The target was a bacterial aminopeptidase P family protein.

Target sequence: MEDVEDVIVSSGPNAWPNWRNFSDRMIRPGDLVIIDLAALTWNGFKSCVYRTYCVGGKPTDEMQATYDEAHKWLWDSIEATGPGVTTADVASKWPSAKEIWGYEEEDQAAANNWGHGLGLAQYDPPVISRIWSLDHPVAIEPGMTFALETQHGKLHEYGVRLEEMLYVTDTGIELVSTYKSHEIIVID

Starting minibinder sequence: HNRVIVVEELYNEDGDKMRMITVLERKEDDDGNPIYVITITLIHGDKTLTIVIYIDSDGRVTIEIYS

The predicted pose of the binder on its target:
């Protein structure tokens, strides 16, 4: 029995800040293309992943720099995760929405970096975000499994989205996936 | 440049693992125009799940899933 809630492909201007599930936009050479395996449940595995690729051309230096920032935010938050830290400690590794995207308040931002559990609900606990977690920290406990995801982009032009899953052990974390995400993968 | 293979492993909470293989390919349609095919195959034991994402020469995306 397999169950795939959604496979989403977004590209170019539609990729950031708003996630759009259905789009008439045609992919153009050199676009960043985001593939989202949303809420995959298959053969006893649960997963949520974003992967960002460049199709039909090489990413620009600006695209690569934007990807590198989102990648850094993601891996800083992964590195901060472990038993005995809080969701606030993890979320604090991401820049404020004002600092990086110019929104006055966190809850006004059209985009966010966040984390969530891998259950059947979209907002399955633990929920990790600057909007909520800084004021309402929750302890991260051994046995928790959740995803952390980051995003960045240039309004009306392109976006990047990255997501990794992790499992909290008694002494640290284990990555659920072994994706080598340090650069944008290109097919051209 | 016309084919990239990405292999990753995913683990469940019991420590069982699944392989996820992503193949990104540049191919051609009947008129010689570039198209792109991204195939994601999940493998656990003797079971597979395959997701194929096609980007045709006009940039239109279609997705097929089968097991």
């Amino acid at each position: 029995m397999e169950d795939v809630e959604d496979v989403i492909v977004s590209s170019g201007p539609n990729a950031w800040p708003n996630w759009r599930n259905f789009s008439d936009r045609m992919i153009r050479p050199g676009d960043l293309v985001i593939i989202d395996l949303a809420a995959l449940t298959w053969n006893g595995f649960k997963s949520c992943v974003y992967r960002t690729y460049c199709v039909g051309g090489k990413p620009t230096d600006e695209m690569q720099a934007t990807y590198d920032e989102a990648h850094k935010w993601l891996w800083d938050s992964i590195e901060a995760t472990g038993p005995g830290v809080t969701t606030a400690d993890v979320a604090s590794k991401w820049p404020s929405a004002k600092e990086i995207w110019g929104y006055e308040e966190e809850d006004q931002a059209a985009a966010n970096n966040w984390g969530h559990g891998l259950g059947l609900a979209q907002y399955d606990p633990p929920v990790i975000s600057r909007i909520w977690s800084l004021d309402h920290p929750v302890a991260i406990e051994p046995g928790m499994t959740f995803a952390l995801e980051t995003q960045h982009g240039k309004l009306h032009e392109y976006g990047v989205r990255l997501e990794e899953m992790l499992y909290v052990t008694d002494t640290g974390i284990e990555l659920v996936s072994t994706y080598k995400s340090h650069e944008i993968i290109v097919i051209d | 440049h016309n084919r990239v293979i990405v292999v990753e492993e995913l683990y469940n909470e019991d420590g069982d693992k699944m392989r996820m293989i992503t193949v990104l390919e540049r191919k051609e349609d009947d008129d010689g125009n570039p198209i792109y095919v991204i195939t994601i195959t999940l493998i656990h034991g003797d079971k597979t799940l395959t997701i194929v994402i096609y980007i045709d020469s006009d940039g239109r995306v279609t997705i097929e899933i089968y097991s």

All structures and changes in binding described here were predicted by computation, not measured.

## Step 1: Position 43

The edit p.Ile43Phe left predicted affinity essentially unchanged, so the starting sequence remained the working design. Both side chains only grazed target Trp42, suggesting that the larger ring found little extra surface to cover.

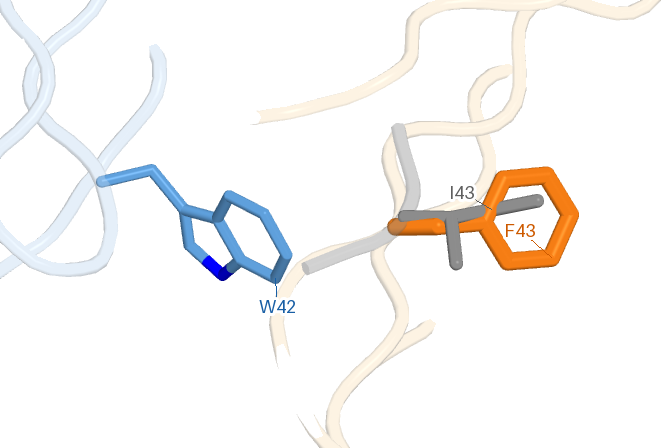
The p.Ile43Phe edit beside target Trp42, with the old side chain gray, the new one orange and the target blue. In every panel, a dashed line is a polar contact in that particular model; the text counts only contacts that most of the models share.

## Step 2: Positions 58 and 67

With p.Asp58Glu/p.Ser67His, predicted affinity rose, and both edits were kept. Binder loop residue 58 still only brushed target Met26 and Ile27, while His67 lost the hydrogen bond that serine had made to target Glu2. These contacts did not explain the gain.

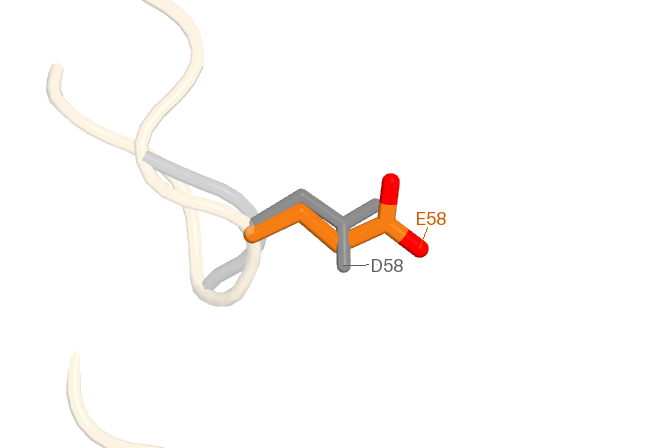
The p.Asp58Glu edit, with no target residue near enough to be drawn.

## Step 3: Positions 9 and 11

The pair p.Glu9Gln/p.Tyr11Leu made little difference to predicted affinity and was set aside. These first-strand positions gave up backbone hydrogen bonds with target Thr178 and Val176. Instead, Gln9 lay against target Val176 and Leu11 against target Met165 and Leu166, perhaps offsetting the loss.

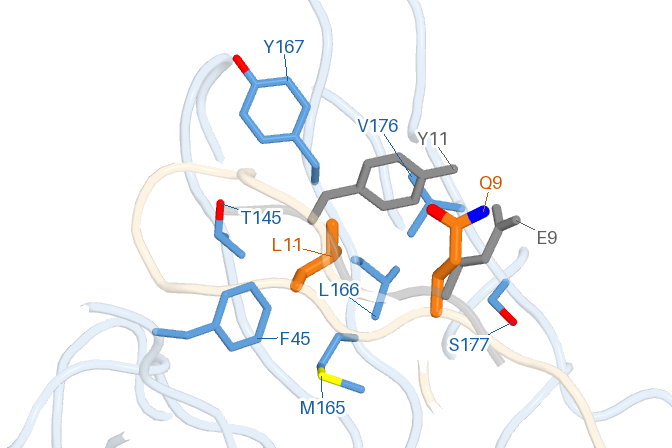
The p.Glu9Gln/p.Tyr11Leu edits near target Met165, Leu166 and Val176, with the old binder superimposed on the new pose.

## Step 4: Positions 3, 22 and 25

Predicted affinity fell with p.Arg3Ala/p.Thr22Glu/p.Glu25Asp, and the edits were dropped. Binder Glu22 gained a salt bridge to target Arg51 and a hydrogen bond to target Tyr53. Position 3 lost its faint contact with target Ile187, whereas position 25 kept its own. Burying a carboxylate may have cost more than the new bonds repaid, although no edit was tested alone.

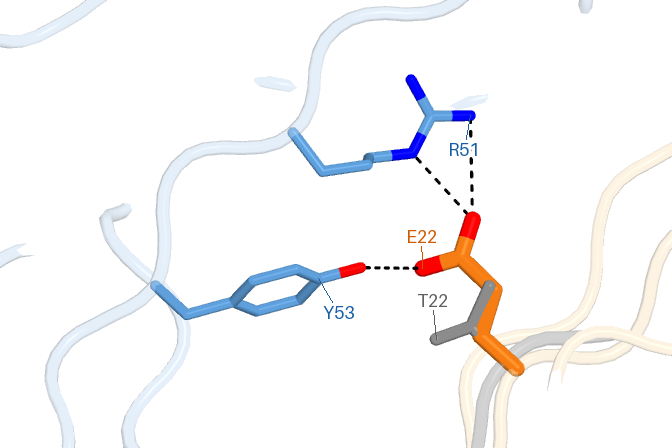
The p.Thr22Glu edit with target Arg51 and Tyr53.

## Step 5: Positions 3 and 6

After p.Arg3Glu/p.Val6Pro, predicted affinity held level, and the working design stood. Binder residue 3 remained peripheral, while Pro6 lost valine's contacts with target Tyr179 and Ile185. The neighbouring binder Ile5 now met Ile185, which may have compensated.

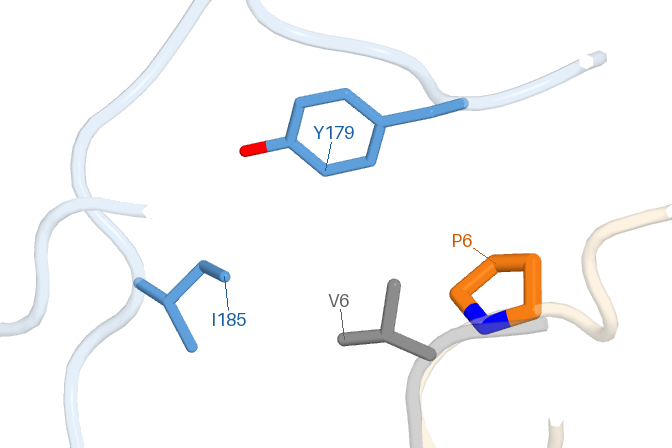
The p.Val6Pro edit with target Tyr179 and Ile185.

## Step 6: Positions 24 and 51

Introducing p.Leu24Ile/p.Ile51Phe caused predicted affinity to fall, so neither edit was retained. Binder residue 24 still rested against target Tyr53 and Ile187. Phe51 reached beyond isoleucine's partner, target Val7, to target Glu5, Asp6 and Leu37. The ring may have been too bulky for this site, though its effect was not isolated.

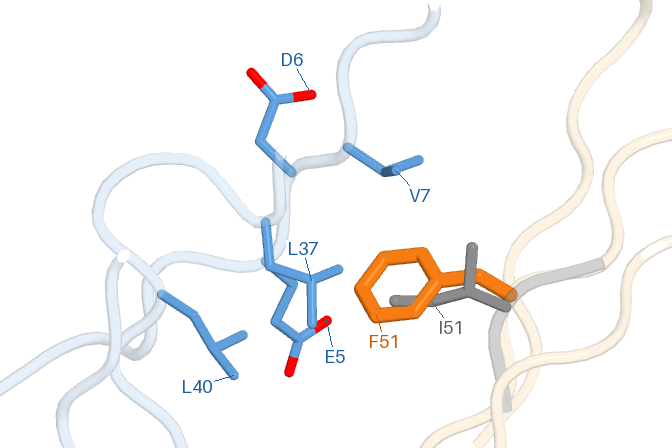
The p.Ile51Phe edit among target Glu5, Asp6, Val7 and Leu37.

## Step 7: Positions 38 and 53

The edits p.Ile38Tyr/p.Ile53Met brought a steep fall in predicted affinity and were discarded. Binder Tyr38 kept contact with target Ile35 and added a hydrogen bond to target Tyr53. Met53, like the isoleucine before it, touched target Val9 and Ile35, but binder Val61 lost its contact with Val9. The two isoleucines, whose β-branched side chains favor strands, probably fitted this nonpolar patch better.

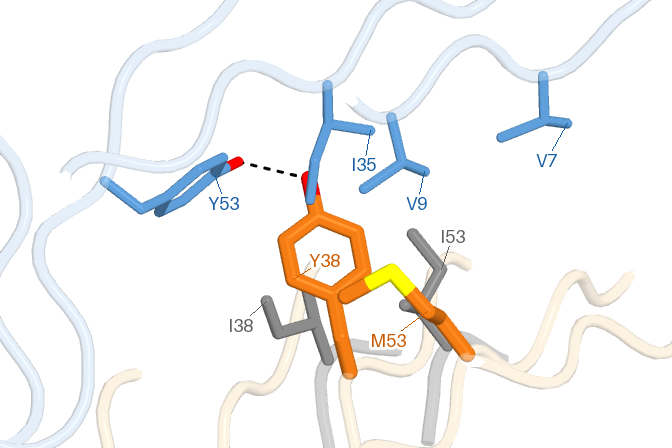
The p.Ile38Tyr/p.Ile53Met edits with target Val7, Val9, Ile35 and Tyr53.

## Step 8: Position 18

Predicted affinity rose with p.Met18Leu, which joined the working design. Methionine had touched target Trp42 and Phe45, whereas leucine kept only Trp42. Around that tryptophan, binder Leu10 gained contact as binder Leu42 and His44 lost it. The shorter, less flexible leucine may have allowed a better fit around the aromatic ring.

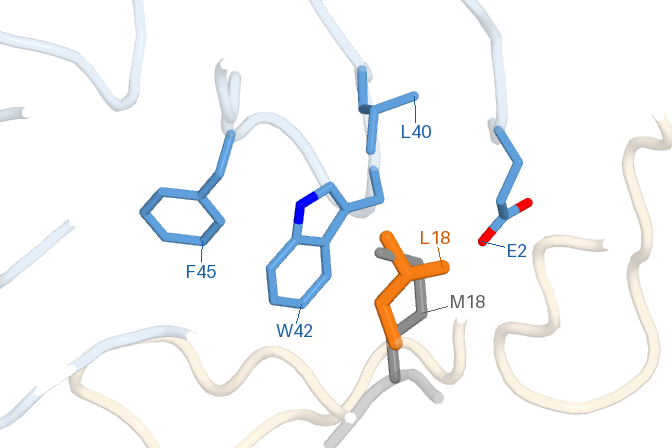
The p.Met18Leu edit near target Leu40, Trp42 and Phe45.

## Step 9: Position 9

The edit p.Glu9Asp had no appreciable effect on predicted affinity and was not kept. The hydrogen bonds to target Thr178 survived. Because they came from the binder's backbone, side-chain length probably mattered little.

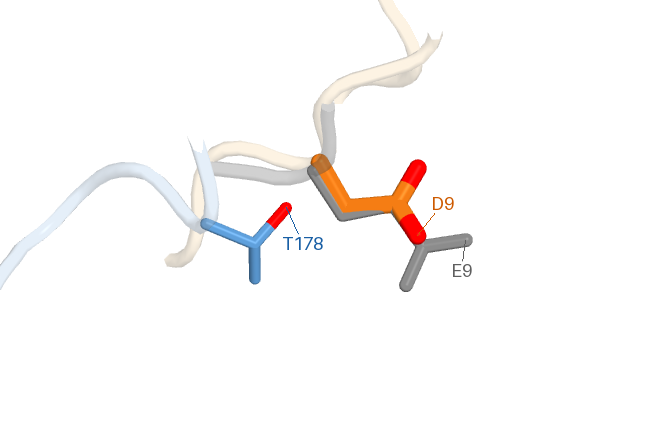
The p.Glu9Asp edit beside target Thr178.

## Step 10: Positions 12, 13 and 56

The combination p.Asn12Leu/p.Glu13Pro/p.Asp56Ser gave a rise in predicted affinity and was carried forward. Binder Leu12 replaced a polar amide against target Trp42 and Phe45. In the adjoining loop, Pro13 met Phe45, whereas glutamate had touched target Tyr167. Binder residue 56 made no lasting contact in either form. Nonpolar cover for the aromatic pair plausibly helped, but no single edit could be credited.

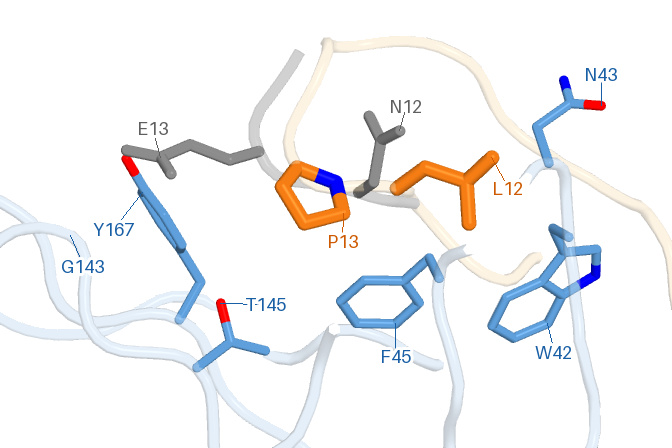
The p.Asn12Leu/p.Glu13Pro edits near target Trp42, Phe45 and Tyr167.

## Step 11: Position 59

With p.Gly59Asp, predicted affinity fell sharply, so glycine stayed. It had formed a backbone hydrogen bond with target Ile27, while aspartate lost that bond and merely skimmed target Met26. Binder Arg60 also lost contact with Met26. Glycine's small size and conformational freedom probably let the two backbones meet.

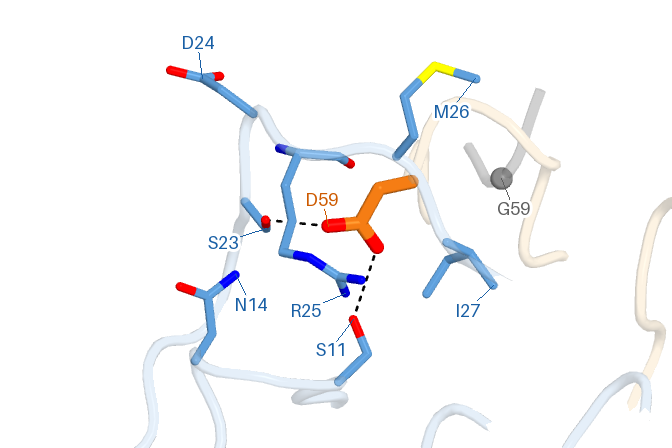
The p.Gly59Asp edit near target Arg25, Met26 and Ile27.

## Step 12: Position 61

Predicted affinity was about the same after p.Val61Ile, and valine was retained. Both residues sat against target Val9 and Ile27, so the site apparently had room for an extra carbon without rewarding it.

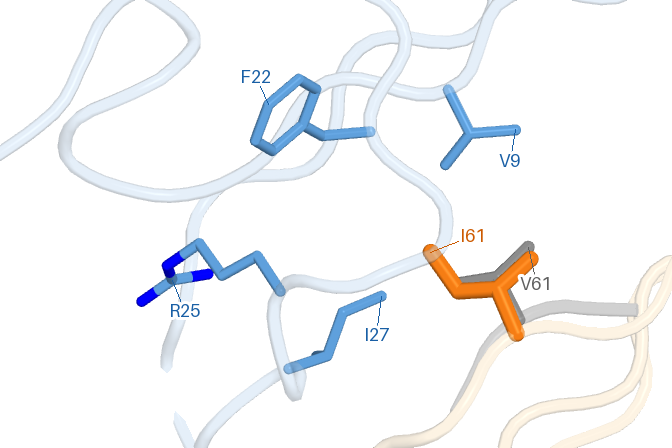
The p.Val61Ile edit with target Val9 and Ile27.

## Step 13: Positions 44, 51 and 57

The set p.His44Asn/p.Ile51Val/p.Ser57Glu produced a large fall in predicted affinity and was rejected. Binder residue 44 switched its hydrogen bond from target Glu2 to target Trp42. Val51 kept contact with target Val7 and Leu37 but no longer reached target Val4, and binder residue 57 still had no stable partner. A looser hold on the target's N-terminal segment was one possible cause.

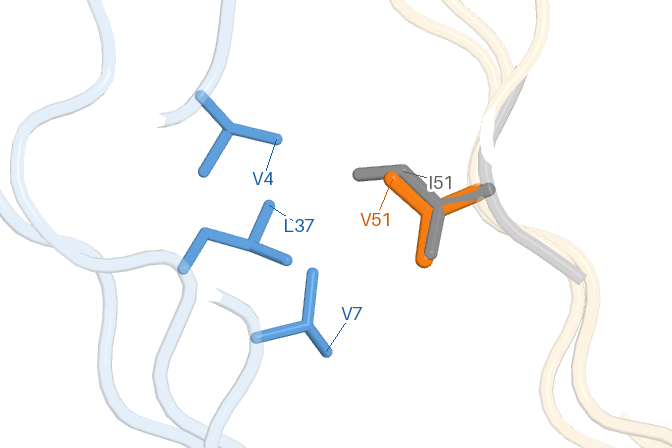
The p.Ile51Val edit with target Val4, Val7 and Leu37.

## Step 14: Position 55

When p.Ile55Phe was tried, predicted affinity fell, leaving the working design as it was. Isoleucine had touched target Ile27, and phenylalanine added target Val9 and Val33. Wider contact did not help, perhaps because the rigid ring crowded this aliphatic surface.

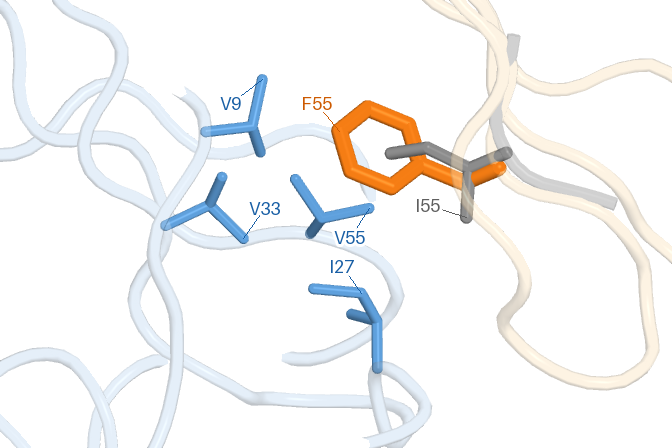
The p.Ile55Phe edit among target Val9, Ile27, Val33 and Val55.

## Step 15: Positions 9, 26 and 44

The edits p.Glu9Asp/p.Arg26Lys/p.His44Asn left predicted affinity roughly steady and were not adopted. Binder Asp9 preserved the backbone bonds to target Thr178. Lys26 kept arginine's contact with target Ile187 and added a hydrogen bond to the backbone of target Asp188, while Asn44 lost histidine's bond to target Glu2. This hinted that p.His44Asn alone did not account for step 13, although compensation by Lys26 remained possible.

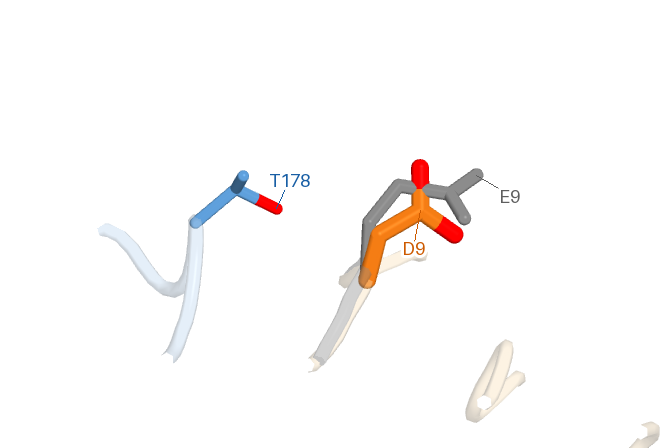
The p.Glu9Asp edit next to target Thr178.

## The resulting design

The best design carried p.Asn12Leu/p.Glu13Pro/p.Met18Leu/p.Asp56Ser/p.Asp58Glu/p.Ser67His, and its predicted affinity stood far above that of the start.

Final sequence: HNRVIVVEELYLPDGDKLRMITVLERKEDDDGNPIYVITITLIHGDKTLTIVIYISSEGRVTIEIYH

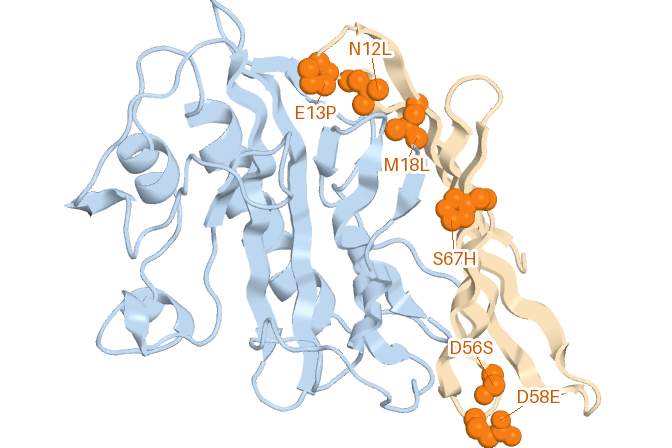
The final complex, with the target pale blue, the binder pale orange and side chains that differ from the start as orange spheres.

The predictions favored a binder whose strands presented medium-sized aliphatic side chains. Binder Ile38, Ile51, Ile53, Ile55 and Val61 covered the surface formed by target Val4, Val7, Val9, Ile27, Ile35 and Leu37. Binder Leu10, Leu12, Pro13 and Leu18 supplied nonpolar cover for target Trp42 and Phe45, while binder Leu24, Arg26 and Tyr36 gathered around target Ile187.

Polar anchors completed the modelled interface. Binder Glu8 formed a salt bridge with target Arg51, and binder residues 9, 11 and 59 made backbone hydrogen bonds with target Thr178, Val176 and Ile27, respectively.

The predictions favored keeping glycine at binder position 59 and avoiding phenylalanine at 55. Less certainly, because those edits came in groups, they argued against an acid at 22, tyrosine at 38, methionine at 53, and either enlarging or shortening Ile51.